Mutations in a minibinder against a Bacteroidota T9SS type A sorting domain-containing protein

Target, possibly one domain of the full protein: MIVSVHIEKKTNRLIVHHTECSANTIYDIYNSSGQIKLFGFLSSEPKTSIDISQLPKNGYFIQIITKGNVFRKAFKLE

Starting binder, 70 residues: GARRTITLEAPLRDKNGNPLPVVIEVPADATARELFTAFREKVSGRINLSEPPFDDYLAAVDEIWDLADQ

Predicted structure:
Amino acid sequence: MIVSVHIEKKTNRLIVHHTECSANTIYDIYNSSGQIKLFGFLSSEPKTSIDISQLPKNGYFIQIITKGNVFRKAFKLE
Amino acid sequence: GARRTITLEAPLRDKNGNPLPVVIEVPADATARELFTAFREKVSGRINLSEPPFDDYLAAVDEIWDLADQ
């Protein structure tokens, strides 16, 4: 289960707090045009930290996919 | 090690709506993470996750999970 998603501006990281997840839970970060810009996996620990320092200013979505569930959340880099 | 070639059955389409066959070549002992990385590198510049058919992308992901369980 995804608990929260927020930007940590001091470090330029997207912080995902989650509960225990199945192995190989994946994420995609895509821009407002639908293009995948980053991808990876959730940590086995209940916090995943994603380096977003190279993403240009834009609107984005993070999509997290588990078996039987998809979570999506918009975020904006200004 | 031996290598394997995987052609995904999921009927992905590119940004223009044209069929996008996805063929992945990986070591025969590739992990789930290696499979997903190869898949996402093949599609990341070619698909639009904001457009239908998003269900086909989910089907591709499920297909990779099933392959990883073998």

The site on this T9SS type A sorting domain-containing protein spans several strands and their loops. Target I26, I36, F39, F41, I65 and V70 provide hydrophobic surface, which is interrupted by the acidic target D28. The binder covers the site with helix 1 (including F36 and R40), a loop (including N48, L49 and F54) and helix 2 (including Y57, L58, V61 and W65).

The structures and binding effects described here are plausible, but all are computed rather than measured. Each variant is made from the baseline, the best design so far. Residues belong to the binder unless labelled as the target's.

1. A32S with R33D is expected to hurt binding, so the starting design remains the baseline. In helix 1, S32 gives up the alanine's contact with target N24, while D33 still lies against target F41. I47 also loses target I36. Reduced packing may explain the result, though neither mutation is tested alone.

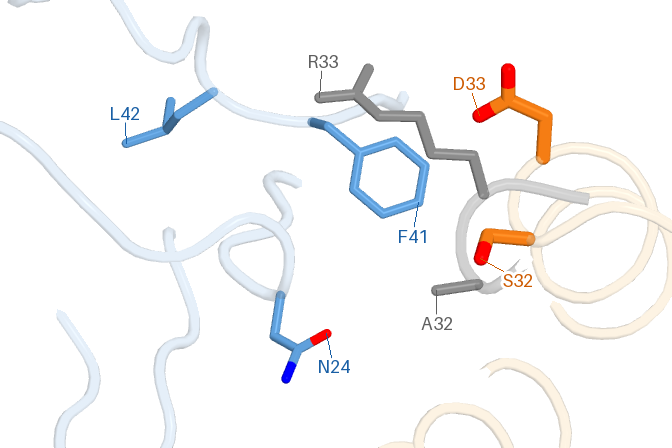
R33D and A32S near target N24, F41 and L42, with old side chains in gray, new ones in orange and target residues in blue. Each close-up shows one of several predicted models, with close polar atoms joined by dashes; the description keeps to bonds found in a majority of the models.

2. N48Y with S50R scores above the baseline, and both mutations are carried forward. In the loop, N48 hydrogen-bonds to the backbone of target S33, whereas Y48 rests against target S33 and Q35 and hydrogen-bonds to the latter. S50 only grazes the target, and R50 makes no lasting contact. L49, F54 and Y57 gain packing on target G34, Y30 and I36, respectively, although W65 loses its bond to target N24. A better-seated loop is a plausible cause.

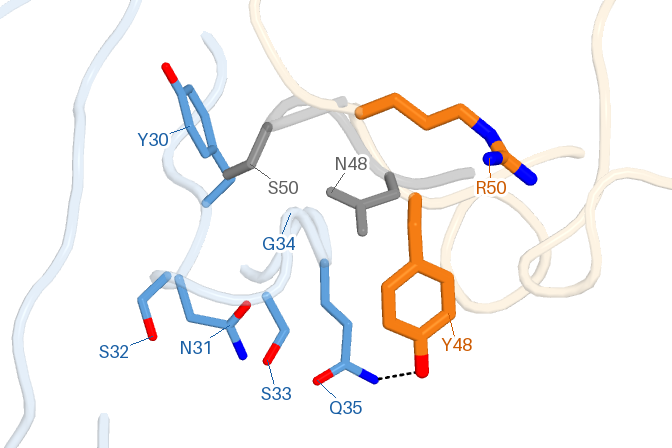
N48Y and S50R beside the target segment from Y30 to Q35.

3. Y48S with L58R scores about level with the baseline and is not kept. S48 trades the tyrosine's contacts for a bond to the backbone of target S33 and packing on target G34. In helix 2, R58 loses target V70, keeps target I65 and bonds to the backbone of target T66. The new polar contacts may offset the lost packing.

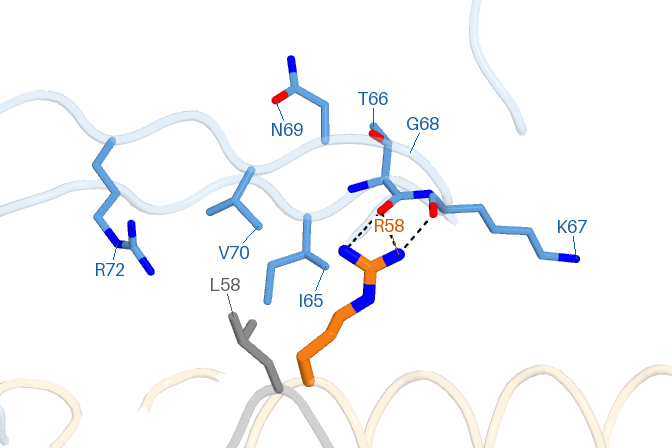
L58R with target I65, T66, V70 and their neighbours.

4. Y48F with L58V is expected to be a weaker binder. F48 still touches target Q35 but has no hydroxyl to bond with it, and the shorter V58 reaches target V70 but no longer target I65. Either loss could matter, and a new salt bridge from D66 to target K67 apparently does not compensate.

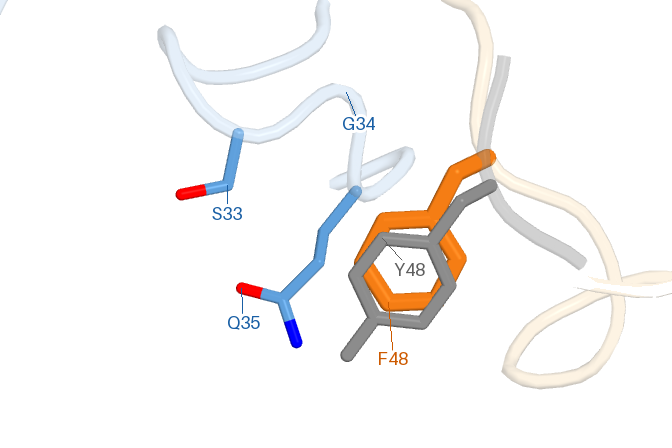
Y48F beside target S33, G34 and Q35.

5. Combining F36K with Y48F is expected to hurt. F36, in helix 1, lies against target I26 and F41, while lysine retains only the latter and brings a charge to a hydrophobic patch. R40 loses its bond to the backbone of target G40, and F48 again lacks the bond to target Q35, so the cost may be shared.

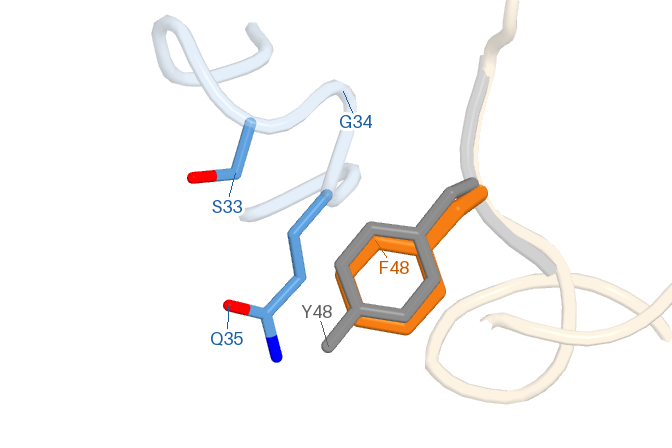
Y48F and the target loop residues S33, G34 and Q35.

6. F36W with Y57L scores far below the baseline. The binder cannot be placed reliably, so its new contacts are unknown. In the baseline, Y57 hydrogen-bonds to target D28 and packs against target D28 and I36. Leucine cannot supply that bond, and tryptophan may be too bulky for the space F36 occupies.

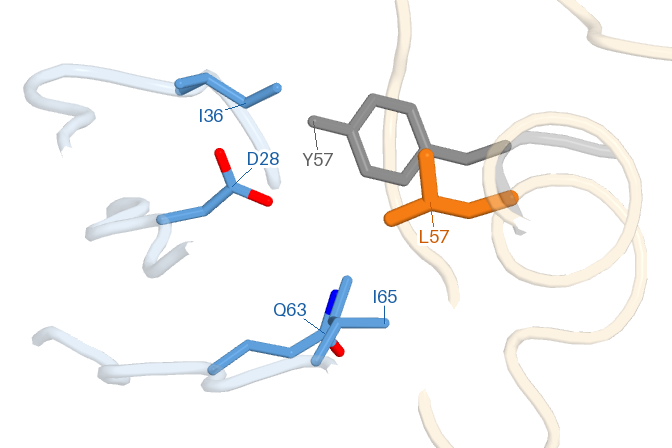
Y57L with target D28, I36, Q63 and I65.

7. L49N with Y57R is expected to be a much weaker binder, and no dependable model of the complex emerges. Baseline L49 sits against target Y30, G34 and I36, a largely nonpolar setting that probably suits asparagine poorly. Arginine could in principle pair with target D28, but it lacks the ring that Y57 packs there.

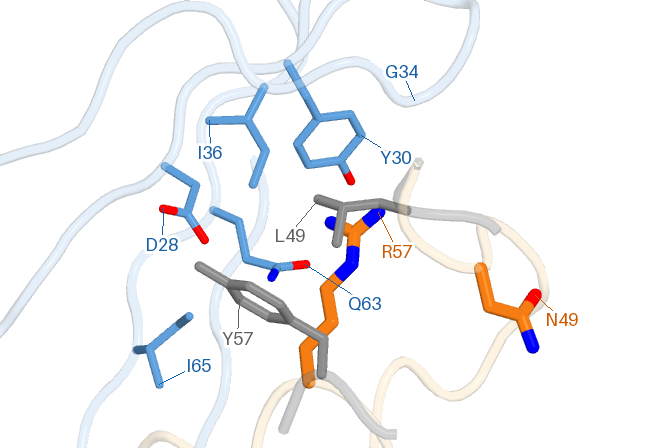
Y57R and L49N among target D28, Y30, G34 and I36.

8. The variant carrying F36Y and E41N scores below the baseline. Y36 keeps target I26 and F41 and adds a hydrogen bond to target D28, while residue 41 only brushes target F39 in either form. However, R40 loses its hold on target G40, and Y48 its bond to target Q35. The added bond may come at the expense of existing ones.

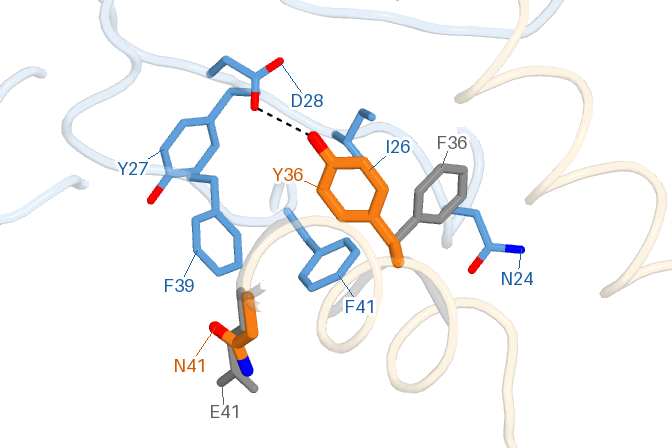
F36Y and E41N near target I26, D28, F39 and F41.

9. L49S together with W65F is expected to hurt. Serine loses the leucine's packing and its backbone-to-backbone bond with target G34. F65 preserves the tryptophan's contacts with target I65, T66 and K67 and adds target N24, which makes L49S the likelier cause.

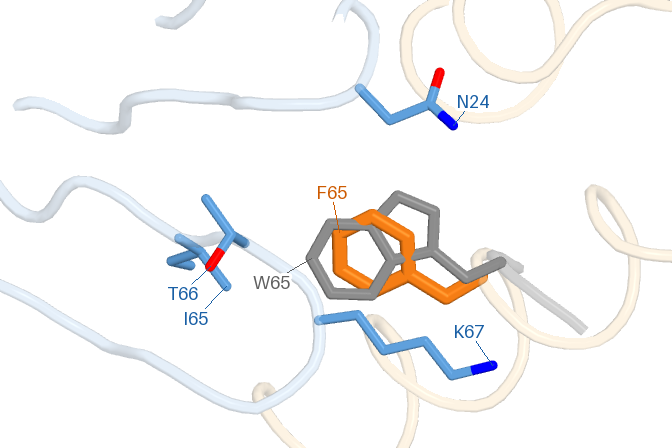
W65F with target N24, I65, T66 and K67.

10. R40Q with F54R scores far below the baseline. R40 forms a salt bridge with target D28, bonds to the backbone of target Y27 and G40, and lies along target I26 and F39. The shorter, neutral Q40 merely touches target I36. R54 loses the phenylalanine's contacts with target Y30 and R72, perhaps repelled by the latter. The binder shifts position, consistent with the loss of anchoring contacts.

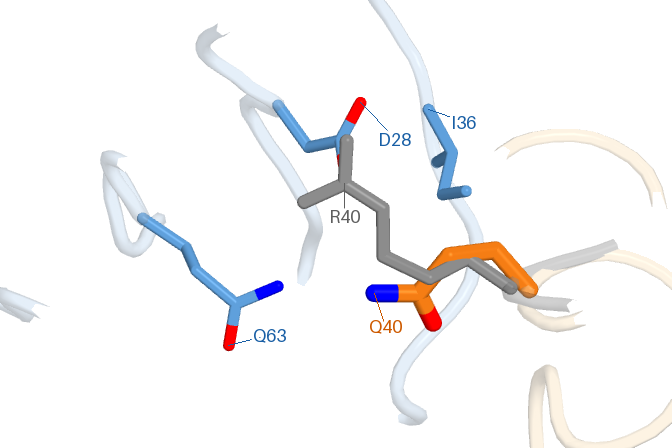
R40Q near target D28, I36 and Q63, with the old binder laid onto the new pose.

11. R33Q with Y57K is expected to hurt greatly, and the binder's placement becomes uncertain. The baseline contacts at stake are R33 with target F41 and Y57 with target D28 and I36. Leucine, arginine and lysine at position 57 all accompany this outcome, suggesting a need for tyrosine's ring and hydroxyl, although each comes with a second mutation.

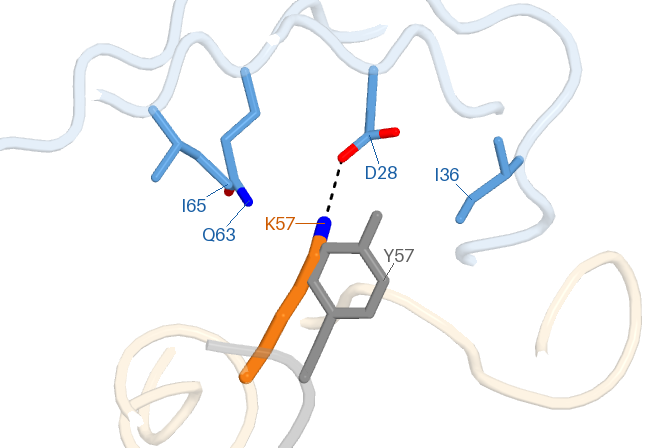
Y57K with target D28, I36, Q63 and I65.

12. R33V with L49Y is expected to be a far weaker binder. V33 still meets target F41, and Y49 keeps target Y30, I36 and the backbone bond to target G34. Only the packing of residue 49 on target G34 and of F54 on target Y30 disappears. These small changes do not explain so large a drop.

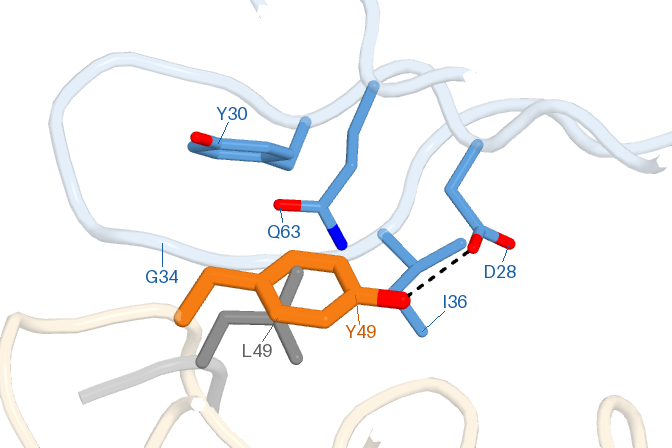
L49Y among target D28, Y30, G34, I36 and Q63.

13. R33Y with S44T leaves predicted binding essentially unchanged, and the baseline stays. Y33 and T44 touch target F41 and F39, respectively, as their predecessors do, although L49 loses target I36. Both positions appear to tolerate these replacements.

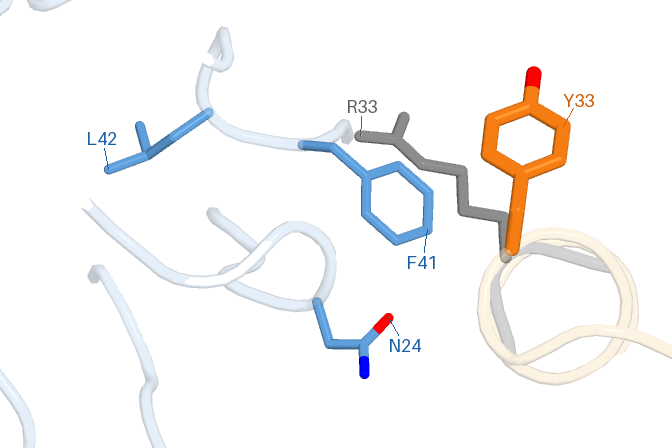
R33Y beside target N24, F41 and L42.

14. F36Y paired with W65N scores far below the baseline. Y36 retains target I26 and F41, but the small N65 loses target I65, T66 and K67, and several loop contacts also disappear. The drop exceeds that of variant 8, which shares F36Y, suggesting that W65N adds to the cost.

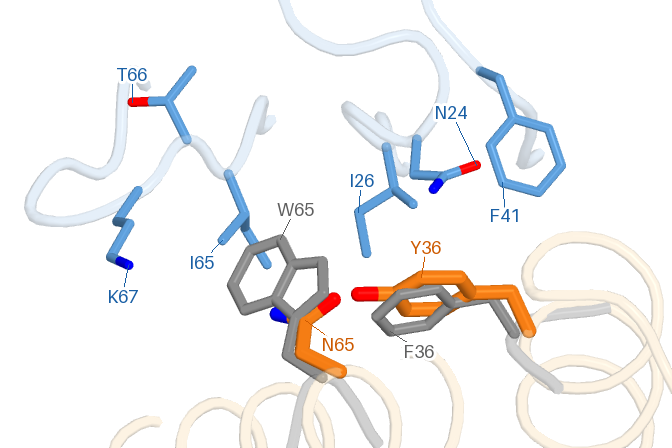
F36Y and W65N with target I26, F41, I65, T66 and K67.

15. K42A with W65R is expected to help, and this variant becomes the baseline. Residue 42, in helix 1, has no persistent target contact before or after. R65 exchanges the tryptophan's packing for a hydrogen bond to the backbone of target N24, possibly through a reach that asparagine lacks. Meanwhile, A32 loses target N24, and D69 its salt bridge with target K67. The contacts do not clearly explain the gain, and either mutation could be responsible.

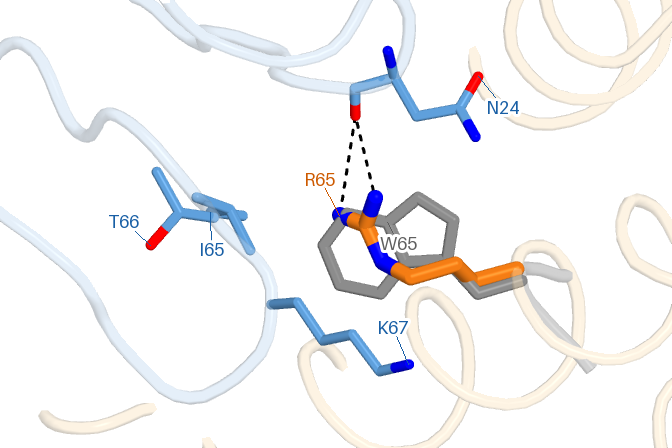
W65R with target N24, I65, T66 and K67.

16. K15V with S44A is expected to be a much weaker binder than the new baseline. Loop residue 15 stays off the interface, and A44 loses only a glancing contact with target I36. Y48 also loses target S33, and P53 its backbone bond to target R72. An effect on loop shape is possible, but the size of the drop is unexplained.

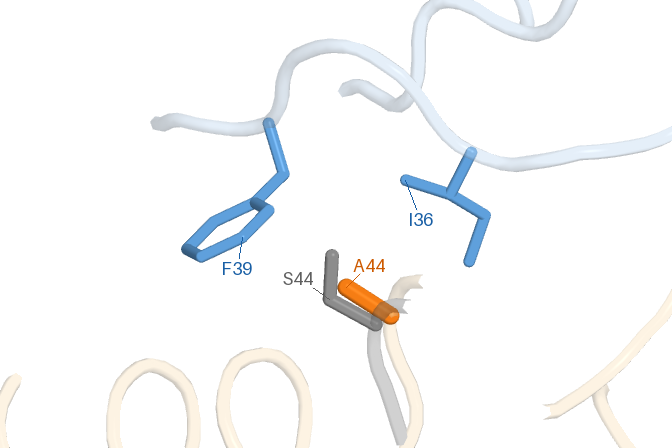
S44A beside target I36 and F39.

17. Y48S with E51G scores below the baseline. S48 bonds to the backbone of target S33 but gives up the tyrosine's packing across target S33, G34 and Q35. Residue 51 has no stable contact in either form, yet P53, F54 and Y57 each lose one. A smaller side chain and a flexible glycine may together loosen the loop.

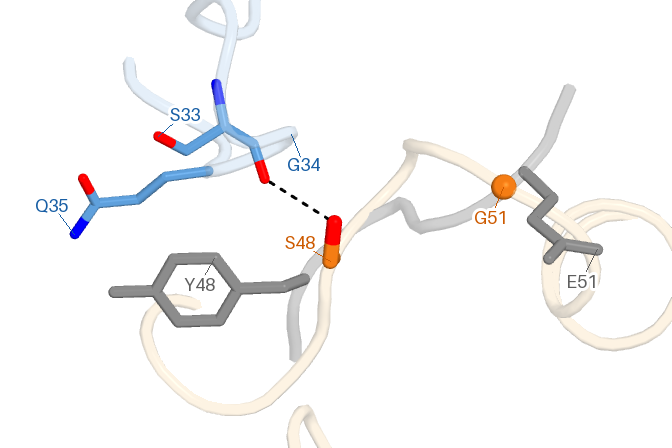
Y48S and E51G near target S33, G34 and Q35.

The best design is variant 15, which carries K42A, N48Y, S50R and W65R and is expected to be a much stronger binder than the starting design.

Final sequence: GARRTITLEAPLRDKNGNPLPVVIEVPADATARELFTAFREAVSGRIYLREPPFDDYLAAVDEIRDLADQ

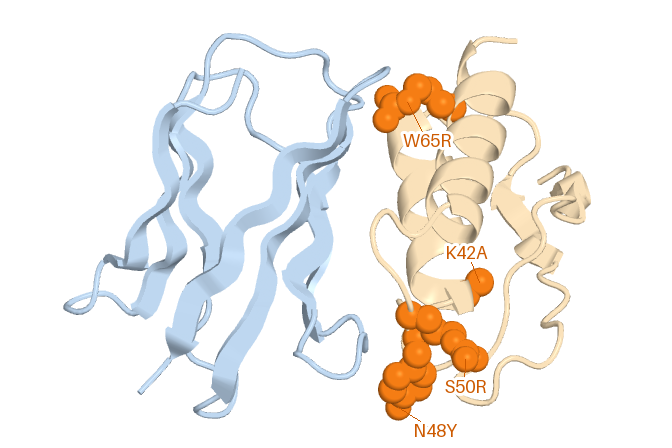
The final complex, with the target in pale blue, the binder in pale orange and side chains that differ from the start as orange spheres.

The predictions favor a binder that engages target D28 while covering the hydrophobic surface around it. R40 supplies a salt bridge and bonds to the target backbone, and Y57 a ring with a hydrogen-bonding hydroxyl. Around them, the preferred residues are phenylalanine at 36 against target I26 and F41, leucine at 49 against target Y30, G34 and I36, and phenylalanine at 54 against target Y30 and R72. The aliphatic L58 and the unvaried V61 cover target I65. At the edges, tyrosine at 48 and a long side chain such as arginine at 65 are favored, while position 33 accepts arginine or tyrosine.

Because every variant carries two mutations, these preferences are inferences. The predictions argue against replacing R40 or Y57, placing charge at 36 or 54, making 49 polar or bulkier, and shortening 65 to asparagine. They also suggest caution with loop residues that make little direct contact.